# Mutating a minibinder against a bacterial NIL domain-containing protein

The target, a bacterial NIL domain-containing protein: MAKLRMLITATAEQVKEPFLWRLGKDYNVVVNVKRANFTEDGGYAYVELEGSVEEIQRATAWLQTTGMIIEPEDRSLFPEQKPG

The starting binder: GESKIYNANIVAVEKDKDGKIKSLIYVSARVKVTEVNGKPVAEILEKRIDKKPATDEDIEKATPFTDSSLFSDEQLIRLFLGLEGLKAYNQ

The predicted pose of the binder on its target:
Amino acid sequence: MAKLRMLITATAEQVKEPFLWRLGKDYNVVVNVKRANFTEDGGYAYVELEGSVEEIQRATAWLQTTGMIIEPEDRSLFPEQKPG
Amino acid sequence: GESKIYNANIVAVEKDKDGKIKSLIYVSARVKVTEVNGKPVAEILEKRIDKKPATDEDIEKATPFTDSSLFSDEQLIRLFLGLEGLKAYNQ
């Protein structure tokens, strides 16, 4: 089993849809939310998917069709820095 | 329908009135979602909130994280189920 973290950024229109529910429903992955801020004006969710590589890839491909901004891994927020 | 467990393990910040980070807030939750008639229906199985004072190190490492009330059952339900799921949850 593998784990993949990604930042999902959504518009006001997109946050109305239950995309996290659909993600866990339609793909055999465990969804774990690490950060989130959803308002009526949009927001983001930083999530971890756990499952087979194939299911994570299918789930990610679906997310990319939604028009939301999908940024795998946390490097866009903390490039190449490690604690300690 | 079938049901599935969704998890939240969130670290949020609490700020004082001046906007300075005061505390870290750890939210751990497990939410069971069942599809009924094509719509998601939620049950919060577990929720724990732990708060501790933020150290100077915590402040340096923390990127701004939500000021939102992701601690409430309703915010967790909205997160996973959207606005329609929240309305059904409140009924």
């Amino acid at each position: 089993m593998a784990k993949l973290r990604m930042l999902i950024t959504a518009t006001a229109e997109q946050v109305k849809e239950p995309f996290l529910w659909r993600l866990g429903k339609d793909y055999n992955v465990v969804v774990n939310v690490k950060r989130a801020n959803f308002t009526e004006d949009g927001g983001y969710a930083y999530v971890e998917l756990e499952g087979s590589v194939e299911e994570i890839q299918r789930a990610t491909a679906w997310l990319q069709t939604t028009g939301m901004i999908i940024e795998p891994e946390d490097r866009s927020l903390f490039p190449e820095q490690k604690p300690g | 329908g079938e049901s599935k467990i969704y998890n939240a393990n969130i670290v949020a910040v609490e700020k004082d009135k001046d906007g300075k980070i005061k505390s870290l807030i750890y939210v751990s939750a497990r939410v069971k979602v069942t599809e009924v008639n094509g719509k998601p229906v939620a049950e919060i199985l577990e929720k724990r909130i732990d708060k501790k004072p933020a150290t100077d190190e915590d402040i340096e490492k923390a990127t701004p994280f939500t000021d939102s009330s992701l601690f409430s059952d309703e915010q967790l339900i909205r997160l996973f189920l959207g606005l329609e799921g929240l309305k059904a949850y409140n009924q």

All structures and binding changes described here were predicted by computation, not observed in experiments.

## 1. K4R + Y6R

Carrying K4R + Y6R, the binder was predicted to bind far worse than the starting design, the first incumbent. On its first strand, K4 had hydrogen-bonded to the target backbone at G24, Y27 and V29. Y6 had bonded to the backbone of target W21 and K25 while lying against W21, G24 and V31. The variant had no reliable placement; perhaps arginine was too bulky at one site or too polar at the other.

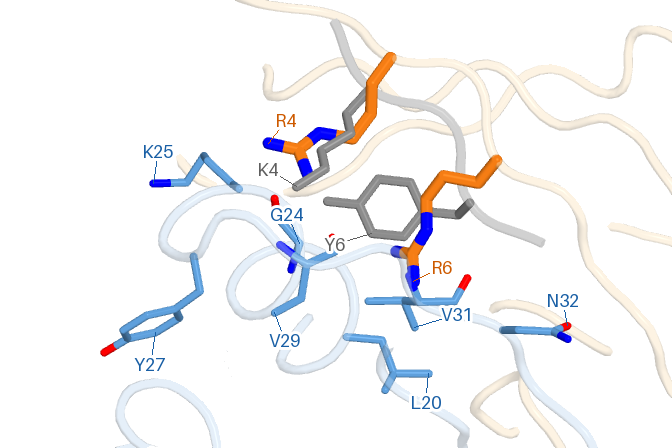
K4R + Y6R laid onto the earlier pose near target G24, K25 and V31, with old side chains gray, new ones orange and target residues blue. The close-ups each come from a single predicted structure, whose polar contacts are dashed; the description keeps to bonds found in a majority of the models.

## 2. K4A + L81Y

Here is what K4A + L81Y did: it sharply lowered predicted affinity. L81, in the binder's second helix, had only grazed target P18. With no trustworthy complex to inspect, the likelier cause was alanine's inability to replace K4's hydrogen bonds, although the tyrosine could not be excluded.

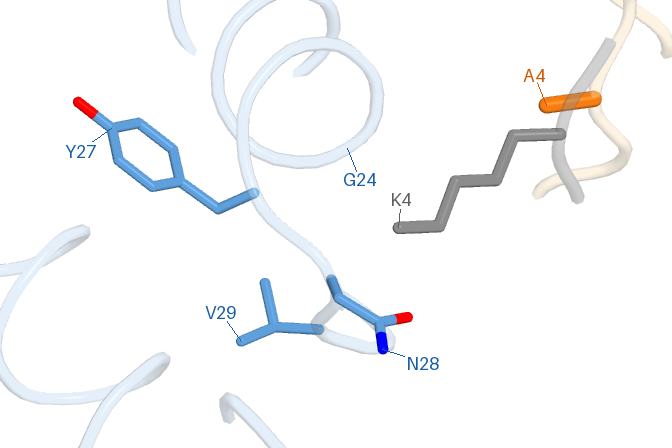
K4A beside target G24, Y27 and V29.

## 3. R78K + G82S

Computed against the incumbent, R78K + G82S was strongly negative for binding. Both positions had been marginal. K78 now touched target F38 and S82 touched target K16, each hydrogen-bonding to the backbone there. However, binder L79 left target L20, and binder F80 lost its backbone bond to W21. The new peripheral contacts may have displaced more valuable ones.

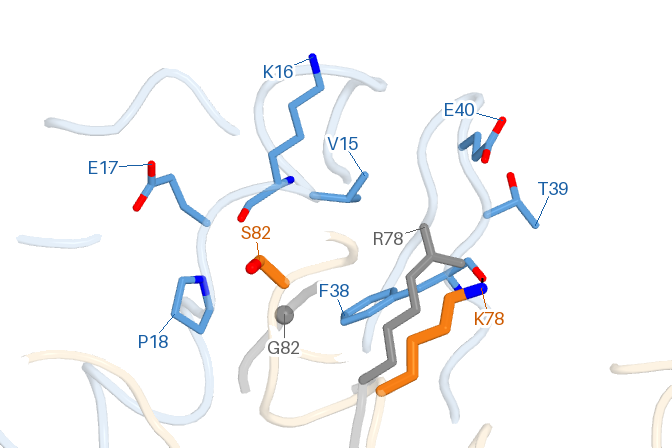
R78K + G82S near target K16, P18 and F38.

## 4. F65T + R78M

In this model, F65T + R78M appeared to leave the binder no better or worse at binding. Loop residue F65 had lacked a steady partner, and R78 had been peripheral. T65 reached target R35 and M78 reached target T39, without net benefit. The incumbent stayed.

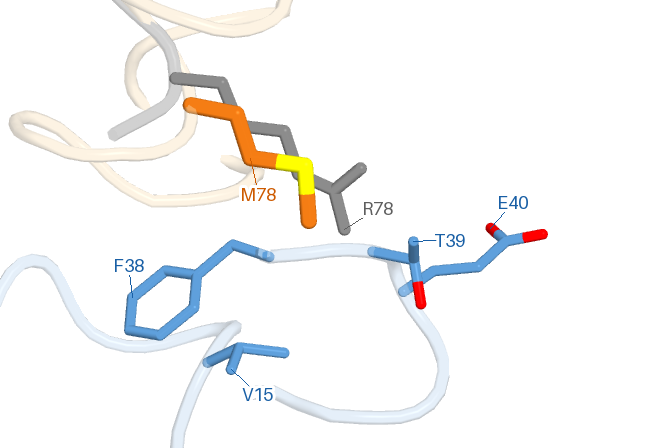
R78M near target F38 and T39.

## 5. A8S + P40A

Where A8S + P40A was made, predicted affinity fell steeply, and the pose became uncertain. Binder A8 had only brushed target N32 and V33, whereas P40, on the third strand, had rested against target W21. Proline rings stack well on tryptophan, so that loss was a plausible cause, but so was a more polar first strand.

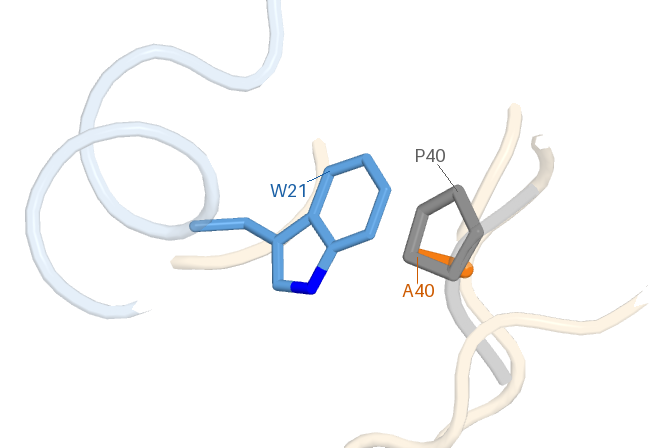
P40A beside target W21.

## 6. L70I

Consider L70I. Relative to the incumbent, predicted affinity was raised, and this design took over. The loop residue itself lost steady contact with target A36, but binder F71 gained it, D67 hydrogen-bonded to target Y44, and I10 met target R35. Isoleucine branches closer to the backbone than leucine and may have reshaped the loop to its neighbours' advantage.

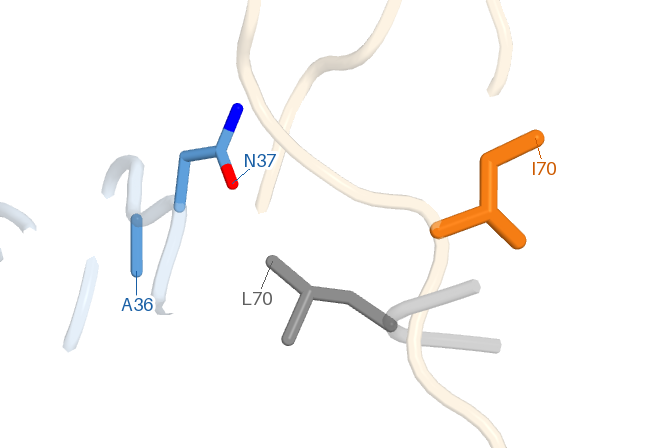
L70I near target A36 and N37.

## 7. Y6V + V33F

Carrying Y6V + V33F, the binder was expected to bind far worse than the incumbent, and it could not be placed reliably. Both Y6 and the binder's second-strand V33 had contacted target W21. Valine lacked tyrosine's reach and hydroxyl, while phenylalanine may have crowded the tryptophan.

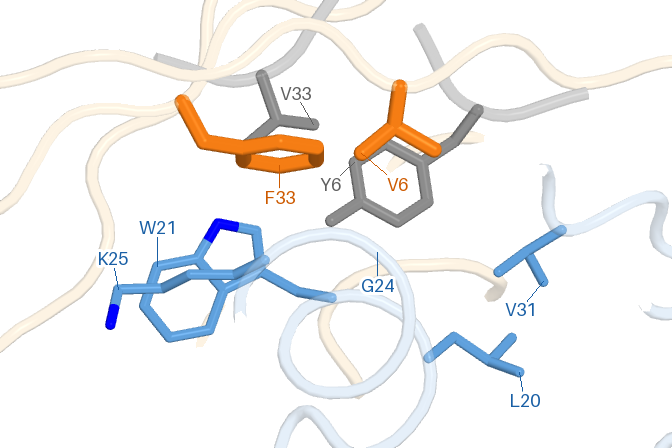
Y6V + V33F around target W21, G24 and V31.

## 8. N9Q + E35D

Here is what N9Q + E35D did: it greatly reduced predicted affinity. Q9 kept the backbone pairing with target V33 and a side-chain bond to N32, and added a bond to K34, but lost its backbone bond to N32. The shorter D35 still touched target W21 and also met K25. These modest changes did not explain so large a drop.

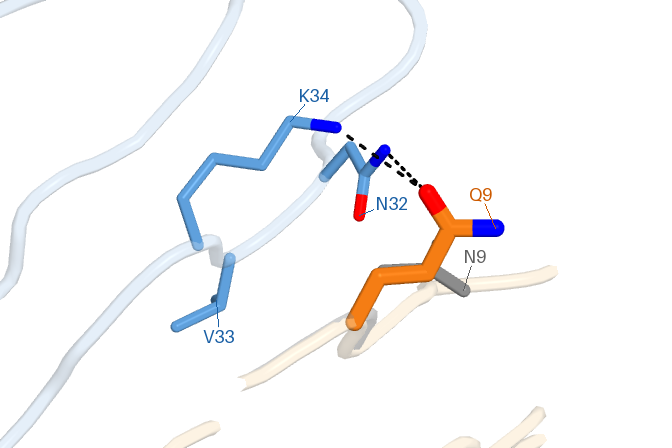
N9Q beside target N32, V33 and K34.

## 9. K4Y + F65L

Computed against the incumbent, K4Y + F65L was strongly unfavorable, with no dependable pose. Tyrosine removed the lysine amine suited to the target's backbone carbonyls. Binder F65, in this incumbent, had lain against target R35, Y44 and Y46, so leucine also removed an aromatic ring from fitting company. Either loss could have mattered.

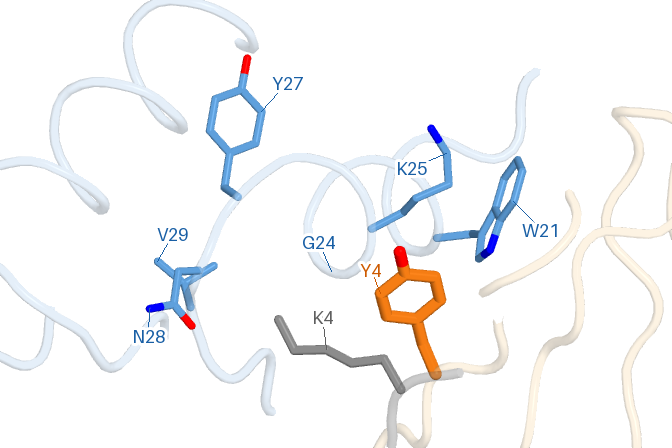
K4Y near target G24, Y27 and V29.

## 10. R78K

In this model, R78K alone appeared to leave the binder worse at binding. R78 had lacked a steady partner; lysine again touched target F38 and bonded to its backbone, while binder I10 lost target R35. This suggested that lysine had contributed to the decline in design 3, though the background differed. Charge was conserved, so a shift in seating seemed a likelier cause.

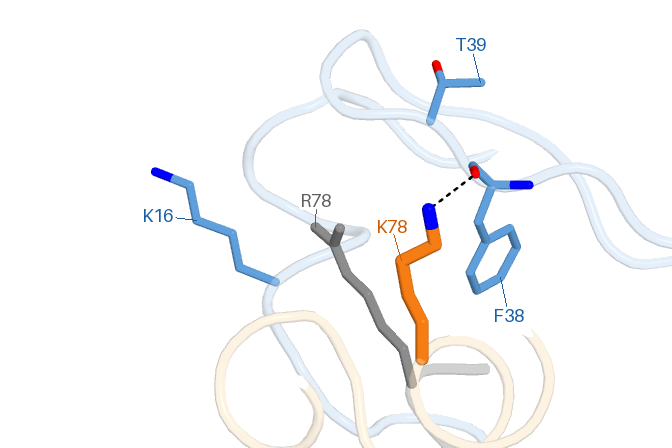
R78K near target K16, F38 and T39.

## 11. Y6L + S68A

Where Y6L + S68A was made, modelled affinity dropped heavily and no clear pose emerged. Loop residue S68 had only skimmed target R35, A36 and Y44. Leucine was hydrophobic enough for target W21 and V31 but could not supply Y6's hydrogen bonds. Every replacement of Y6 had now fared badly, though always alongside another mutation.

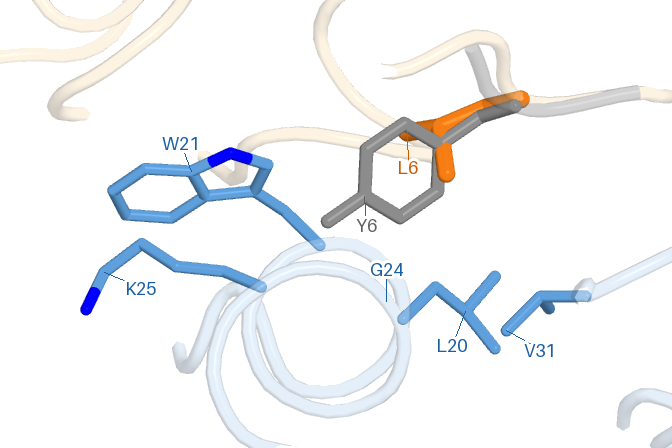
Y6L near target W21, K25 and V31.

## 12. V33G + S68R

Consider V33G + S68R. Predicted affinity was lowered far below the incumbent's, and the complex was poorly defined. Glycine removed the side chain that had met target W21 and may have loosened the binder's strand. Arginine brought bulk and a like charge near target R35. The effects could not be separated.

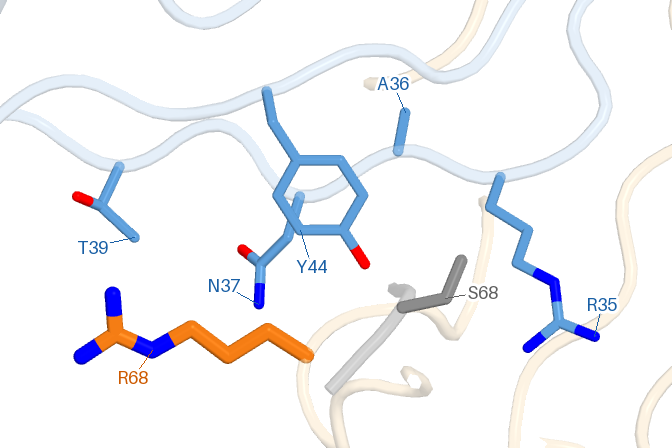
S68R laid onto the earlier pose near target R35, A36 and Y44.

## 13. N9S

Carrying N9S, the binder was predicted to bind worse than the incumbent. Serine preserved the hydrogen bonds to target N32 and V33 but no longer nestled against N32. Elsewhere, binder P64 and I70 gained contacts, while I10, F65 and F71 each lost a partner. Together with design 8, this hinted that asparagine's length suited the site.

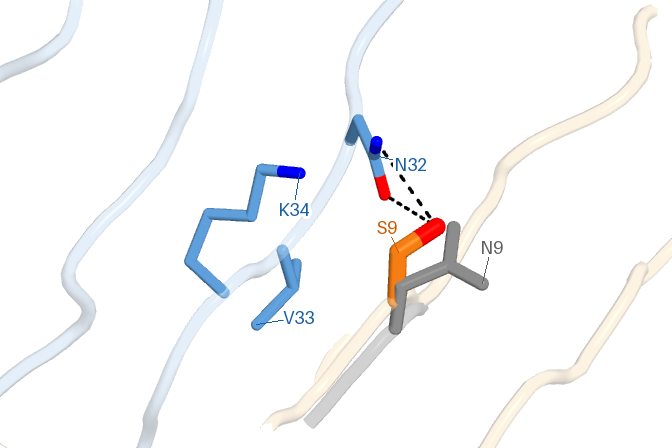
N9S beside target N32, V33 and K34.

## 14. A62Q + T66K

Here is what A62Q + T66K did: it greatly raised predicted affinity, making this design the incumbent. In the binder's first helix, A62 had scarcely reached target R35; glutamine, longer and able to accept a hydrogen bond, now bonded to it. Binder V11 and S68 also met R35 and I70 met A36, while I10 and F71 lost those respective partners. Loop position 66 had no steady contact before or after. Q62 offered the more direct explanation, but neither mutation was tried alone.

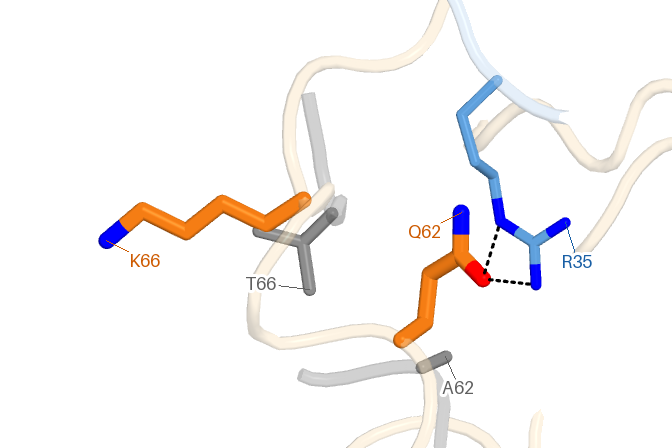
A62Q + T66K with target R35.

## 15. I70A

Computed against the new incumbent, I70A was strongly negative for binding. Alanine lost contact with target A36, which binder L79 picked up, and binder D67 lost its hydrogen bond to Y44 and its close contacts with N37 and Y44. As in design 6, position 70 seemed to act by positioning the surrounding loop.

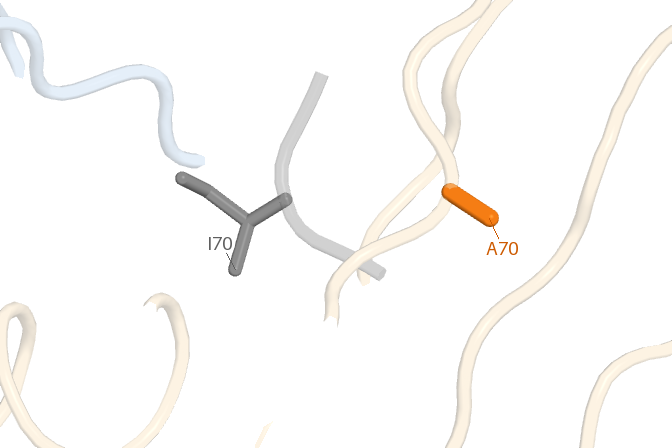
I70A, with the old binder laid onto the new pose and no target residue close enough to draw.

## 16. L79G + L83V

In this model, L79G + L83V appeared to leave the binder far worse at binding, without a credible pose. Binder L79 had covered target L20, V33 and F38, while L83, in the third helix, had leaned on target K16 and shared a backbone bond with it. Glycine stripped away hydrophobic contact, and both replacements could have weakened their helices.

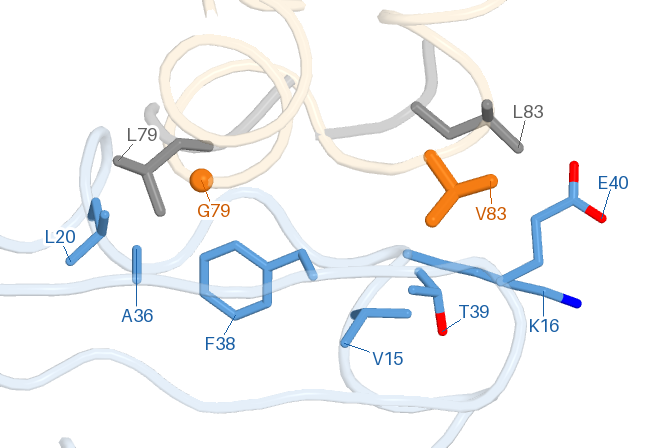
L79G + L83V near target K16, L20 and F38.

## The best design and what the target favored

Design 14, carrying L70I + A62Q + T66K, was the best overall, with a confidently modelled interface and far better predicted binding than the start.

Its sequence: GESKIYNANIVAVEKDKDGKIKSLIYVSARVKVTEVNGKPVAEILEKRIDKKPATDEDIEKQTPFKDSSIFSDEQLIRLFLGLEGLKAYNQ

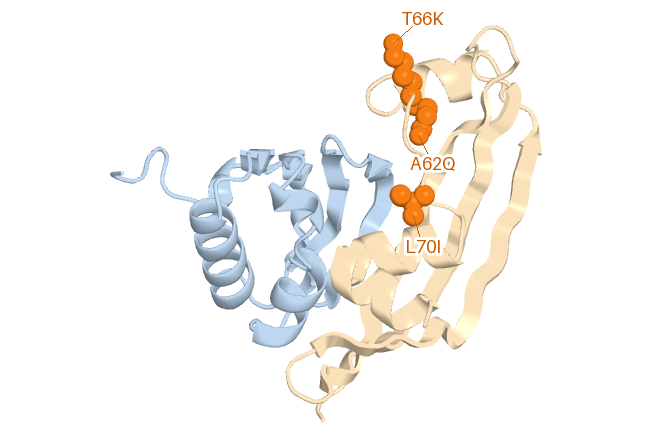
The final complex, with the target pale blue, the binder pale orange and the side chains changed from the start as orange spheres.

The predictions favored a binder strand, through N7, N9 and V11, paired with the target backbone at V31, V33 and K34, with asparagine at position 9 against target N32. They also favored K4's amine and Y6's ring and hydroxyl near target G24, and binder Y6, V33, E35 and P40 around target W21. Hydrophobic L79 and F80 covered target L20 and V33. Much of this evidence came from paired mutations, so individual requirements remained inferences.

The predicted gains arose around target R35, A36 and Y44. There the model favored isoleucine at binder position 70, apparently supporting D67, and a long hydrogen-bond acceptor at 62, accompanied by K66. It argued against shrinking positions 9 or 70, putting lysine at 78, or disturbing the residues around target G24, W21 and L20. Added contacts at the periphery were no guarantee of better predicted binding.